# Design review: a nanobody against a Knr4/Smi1-like domain-containing protein

Target, a Knr4/Smi1-like domain-containing protein: MNSVHEIIEKIHNEWEIEPKKAIQRGMECPFPLQCSLNLKSKIYPQIPQVLLPKVLENFYTVSNGADLFKDQEYGQWGLKLYSIEEVIFASKIYKSNRNNDALQSDLIIGEFYGDSDLLLVRCDPNSDDYGSIFVVLPIDQRQDWYIVANTFQEFISKFYETQGDKFWEP

Starting nanobody, numbered sequentially rather than by an antibody scheme: EVQLVESGGGLVQPGGSLRLSCAASGFPIGFASVSWVRQAPGKGLEWIGRIRRLGSIKYNPSLKSLVTISRDNSKNTLYLQMNSLRAEDTATYYCARPVNGELYKMYWGQGTTVTVSS

Co-folded model of the target and the binder:
Amino acid sequence: MNSVHEIIEKIHNEWEIEPKKAIQRGMECPFPLQCSLNLKSKIYPQIPQVLLPKVLENFYTVSNGADLFKDQEYGQWGLKLYSIEEVIFASKIYKSNRNNDALQSDLIIGEFYGDSDLLLVRCDPNSDDYGSIFVVLPIDQRQDWYIVANTFQEFISKFYETQGDKFWEP
Amino acid sequence: EVQLVESGGGLVQPGGSLRLSCAASGFPIGFASVSWVRQAPGKGLEWIGRIRRLGSIKYNPSLKSLVTISRDNSKNTLYLQMNSLRAEDTATYYCARPVNGELYKMYWGQGTTVTVSS
């Protein structure tokens, strides 16, 4: 499995220069996709009272957020990975909106363009699910959400290999 | 600009059937998550169901036996088939999709009204 740094380098080289058509599930996307990275930042991410999984820290030391496989024609596809400031803000909103089933150790690290789904990482180091990646389905109960990877490294690797497909959906 | 326009509402007798349409513009409906929602007079919003890119559908469990969601990507249109209608199904029916990049915000259509009455 490629490291987060290796995957970000491939994205930079293959998907950042110009929009291009992706192949998802054997089919050509009807609109061009592009990635945009924020490579200017070499910061150690700091979120109050949160221990980030190491592979996620590694992402932020390379890129403080990103647009991955974003639909360049309609803006209705792709993943926005939040900057650290956006993670803090979005996690507060998420917890405020889901008093019944949000956990303190939930961290919102991104959003999907064109729908309401969010990308969530589990940040409780004492839990068996530490570092696991979930897709939040806002109209569903927590038990119906997708567990899409056991680590951010696994998630970003598969997301890159499928050229931005929502590979967790049937 | 994203637009959603519902149609097909009207008066229907109890036990009857009706198919509603939601015509989308400004985005390809086959690449977005789009929902049907209804609001009975004087009541809150009730989610009916949602269809996603590859055609997977999730229904409100209390309505699953009464409704069918379908989509025609070539017409950029979402459908709601309703069967065995009852007076309690009287409502304004909306289609809705998320605002790009906005948590819990939706684009809404203007709605189409269904009245179930003898």

All structures and binding outcomes here are computed, and none comes from an experiment.

## P to I at position 28

Binder P28, in CDR1, rests against target F31 and Y74. Mutating it to I is predicted to yield a far tighter binder, which becomes the current lead. I28 keeps those contacts, reaches target P30 and makes a backbone hydrogen bond to target Q76, as binder F31 now does too. Binder F27 and R97 loosen their hold on Q76. The gain probably comes from a larger nonpolar side chain and the backbone NH that proline lacks.

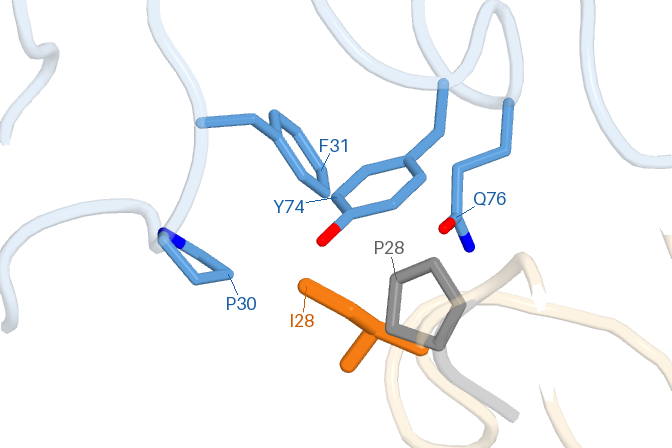
P to I at position 28, with the old side chain gray, the new one orange, and target P30, F31, Y74 and Q76 blue. In every panel, a dashed line is a polar contact in that particular model; the text counts only contacts that most of the models share.

## F to I at position 31

Binder F31 lies against target P30, F31 and W77. The I variant is expected to lose much of its affinity and is dropped. It has no reliably modeled pose; a short, branched side chain may fit this patch poorly.

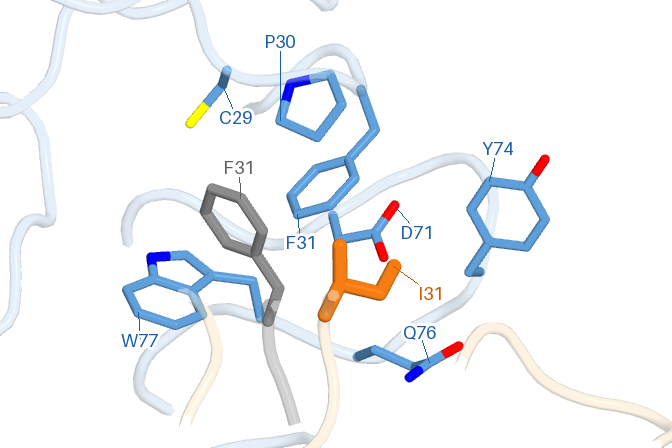
F to I at position 31, with target P30, F31 and W77.

## S to Y at position 33

Binder S33, in CDR1, only grazes target G114 and D115. When Y is modeled, the complex is destabilized, so S stays. The ring meets target D115 and I139, but salt bridges from binder R50 to target D140 and binder R52 to target D115 disappear, suggesting crowding.

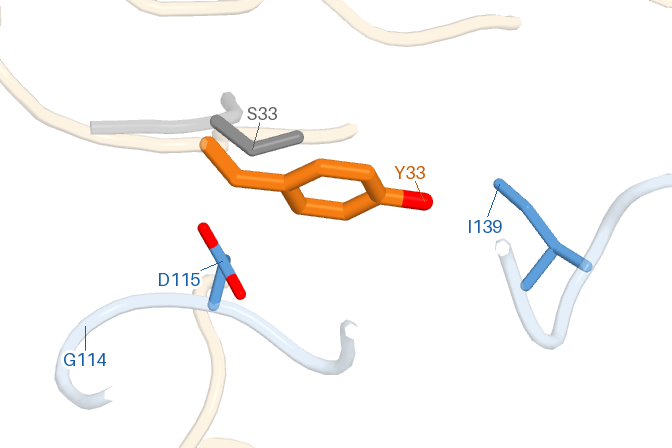
S to Y at position 33, with target G114, D115 and I139.

## P to T at position 98

Binder P98, in CDR3, sits against target D115. The T variant's predicted affinity decreases, and P is kept. T98 hydrogen-bonds to the backbone of target D115 and S116, but this may not repay the loss of proline's rigidity.

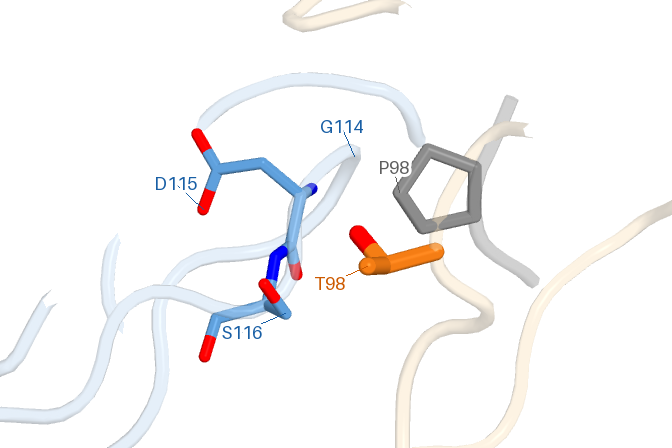
P to T at position 98, with target G114, D115 and S116.

## L to N at position 54

Binder L54, in CDR2, leans on target R25. Mutation to N yields a binder predicted to match the current lead, which stands. N54 brushes target E169 and P170, while binder R53 trades a hydrogen bond with target Q24 for a salt bridge with E169. These and other shifts may cancel out.

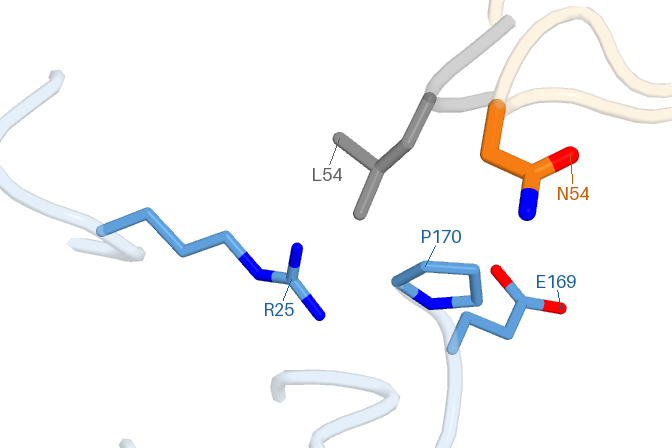
L to N at position 54, with target R25, E169 and P170.

## F to S at position 27

Binder F27, in CDR1, has only glancing contact with target Y74 and Q76. The S variant is expected to lose affinity and is set aside. Binder S27 and R97 engage Q76, but the backbone bonds to it from binder I28 and F31 vanish. The F27 ring may hold the loop in shape.

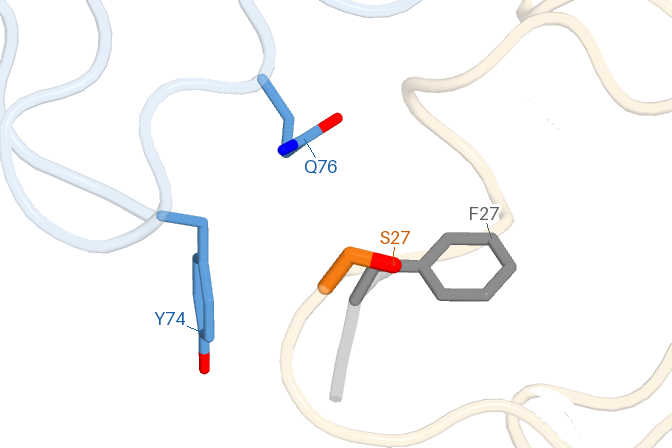
F to S at position 27, with target Y74 and Q76.

## L to V at position 103

Binder L103, in CDR3, has no lasting target contact. When V is modeled, the complex is about as stable, and L remains. V103 also finds no steady partner, which likely explains the tolerance, although neighboring binder Y104 gains a hydrogen bond to target N97.

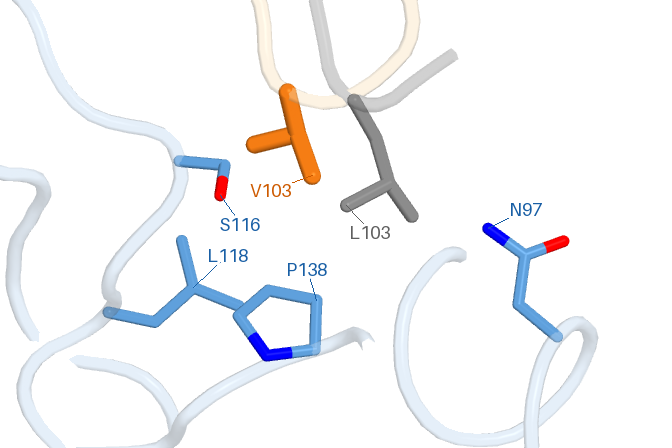
L to V at position 103, with target N97, S116, L118 and P138.

## F to T at position 31

This mutation puts a small polar residue where binder F31 meets target P30, F31 and W77. Predicted affinity falls sharply, and the variant is discarded. No dependable pose emerges; T is plausibly too short and polar to cover these rings.

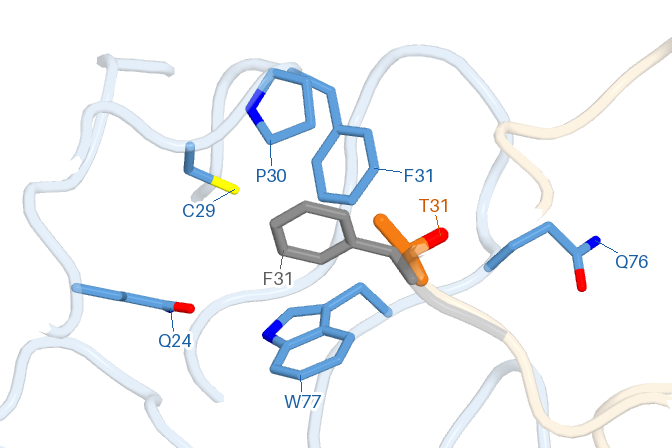
F to T at position 31, with target P30, F31 and W77.

## F to Y at position 31

This mutation adds a hydroxyl to the binder ring facing target P30, F31 and W77. It is predicted to yield a tighter binder and joins I28 in the current lead. Y31 keeps the same partners and the backbone bond to target Q76, so the contacts do not explain the gain.

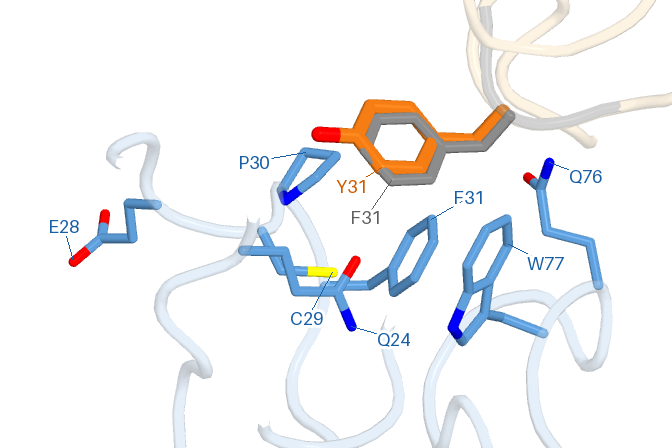
F to Y at position 31, with target P30, F31, Q76 and W77.

## L to F at position 103

In the current lead, binder L103 skims target Y82, E111 and L118. The F variant is expected to keep about the same affinity and is not adopted. Its ring reaches target P138, apparently to little benefit.

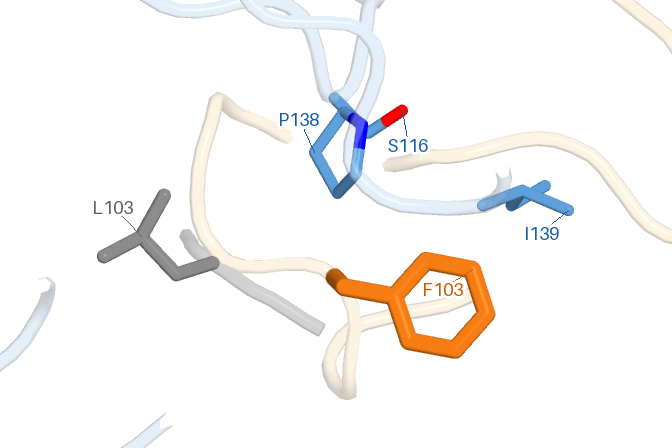
L to F at position 103, with the old binder overlaid on the new pose beside target S116, P138 and I139.

## Y to L at position 31

Binder Y31 covers target P30, F31 and W77. When L is modeled, the complex is greatly destabilized, so Y stays. The variant cannot be placed with confidence. Nonpolar character alone seems insufficient, and L may lack the necessary reach or shape.

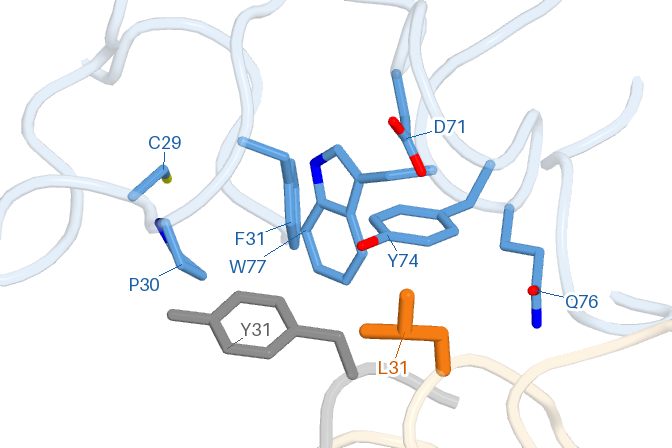
Y to L at position 31, with target P30, F31 and W77.

## E to L at position 102

Binder E102, in CDR3, has no consistent target partner. The L variant's predicted affinity increases, making it the current lead. L102 nestles against target A90, I93 and Y94 on a helix and L118 on a strand, while its backbone hydrogen-bonds to target N97. It likely buries a nonpolar surface that a charged side chain could not use.

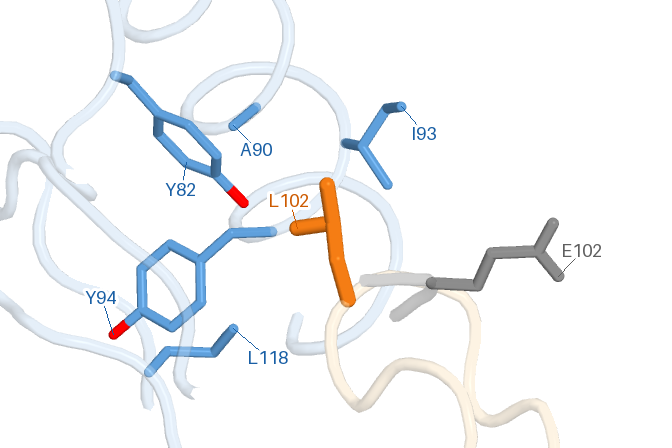
E to L at position 102, with the old binder overlaid on the new pose beside target A90, I93, Y94 and L118.

## R to D at position 97

Binder R97, in CDR3, rests on target G114. Mutation to D is predicted to yield a looser binder and is rejected. D97 scarcely reaches G114, and its negative charge may be unwelcome near the target's acidic D115 loop.

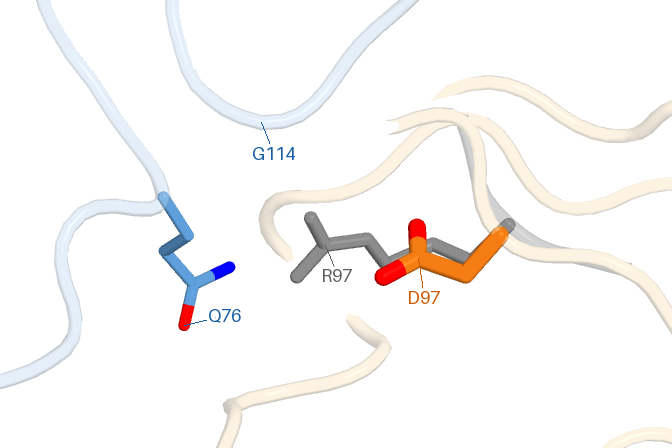
R to D at position 97, with target Q76 and G114.

## Y to M at position 31

This mutation swaps binder Y31, lying on target P30, F31 and W77, for a flexible chain. The M variant is expected to roughly keep the affinity of the current lead, which retains Y. M31 preserves those contacts and the backbone bond to target Q76. Neither ring nor hydroxyl seems essential: a long, unbranched chain may settle where I, T and L cannot.

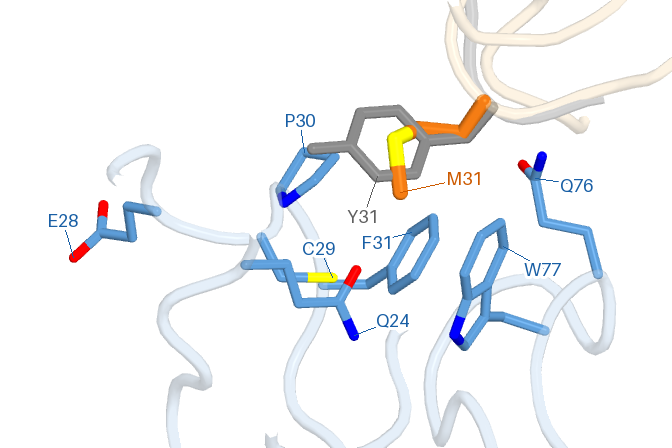
Y to M at position 31, with target P30, F31, Q76 and W77.

## G to S at position 101

Binder G101, in CDR3, lightly touches target D115, S116, L118 and P138. When S is modeled, the complex is destabilized, and G is kept. S101 presses on target S116, while binder R50, N100 and L102 lose their links to target D140, E111 and L118, respectively. Even a small side chain may displace the loop.

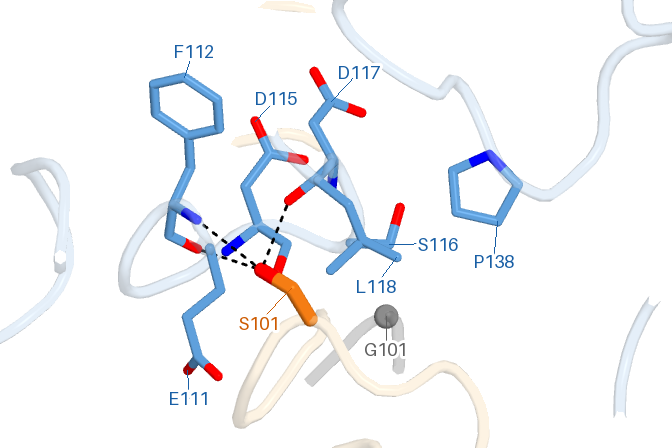
G to S at position 101, with target E111, S116 and L118.

## L to G at position 54

This mutation removes the binder side chain that contacts target R25. Predicted affinity is roughly maintained, and the current lead is unchanged. G54 just grazes target P170, while CDR3 exchanges contacts with target E111 and N97 for backbone bonds to G114 and D115. As with N, the R25 contact appears dispensable.

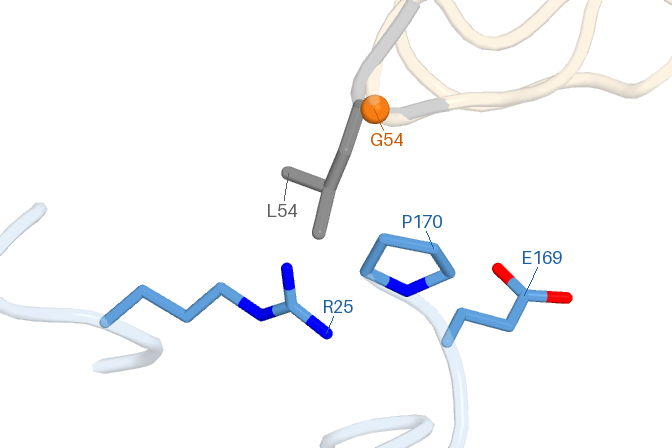
L to G at position 54, with target R25, E169 and P170.

## R to K at position 52

Binder R52, in CDR2, forms salt bridges with target D115, D117 and E169, close to the like-charged target K166. Mutation to K yields a binder predicted to be about equivalent, so R stays. K52 bridges to D117 and E169 but not D115, suggesting that charge matters more than exact shape.

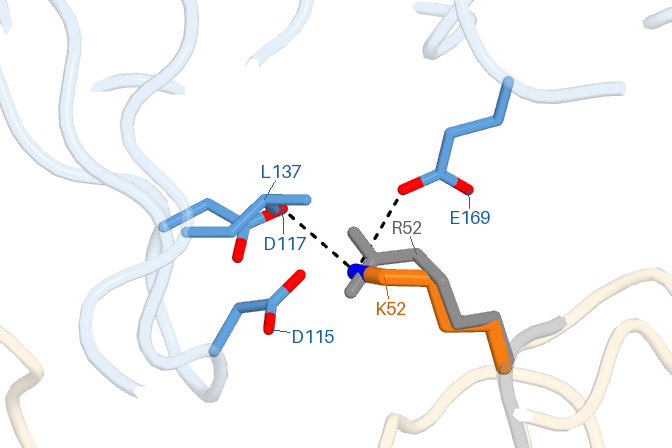
R to K at position 52, with target D115, D117 and E169.

## The final design and what the target favors

The best design carries P to I at position 28, F to Y at position 31 and E to L at position 102, and is predicted to bind far better than the start.

Final sequence: EVQLVESGGGLVQPGGSLRLSCAASGFIIGYASVSWVRQAPGKGLEWIGRIRRLGSIKYNPSLKSLVTISRDNSKNTLYLQMNSLRAEDTATYYCARPVNGLLYKMYWGQGTTVTVSS

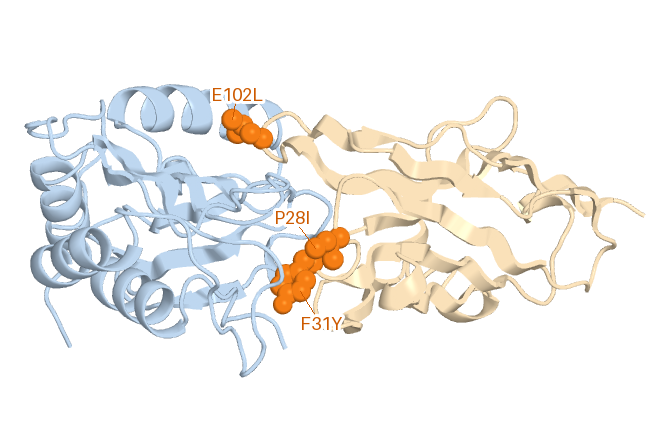
The final complex, with the target pale blue, the binder pale orange and the mutated side chains as orange spheres.

The predictions favor nonpolar coverage on both CDR1 and CDR3. Against target P30, F31, Y74 and W77, they prefer I at binder position 28 and Y or M at 31, ahead of F, with both backbones bonded to target Q76. Against target A90, I93, Y94 and L118, they prefer L over E at binder position 102.

They also favor positive charge facing the target's acidic residues, with R or K at binder position 52. Binder R50, R53 and K58 form further modeled salt bridges, though no variant tests them. Binder F27, S33, R97, P98 and G101 are worth keeping, while positions 54 and 103 tolerate the mutations tried.

The predictions argue most strongly against I, T or L at binder position 31. They also disfavor bulk at 33, an acid at 97, and mutations at 27, 98 or 101 that add a local contact at the likely expense of loop shape.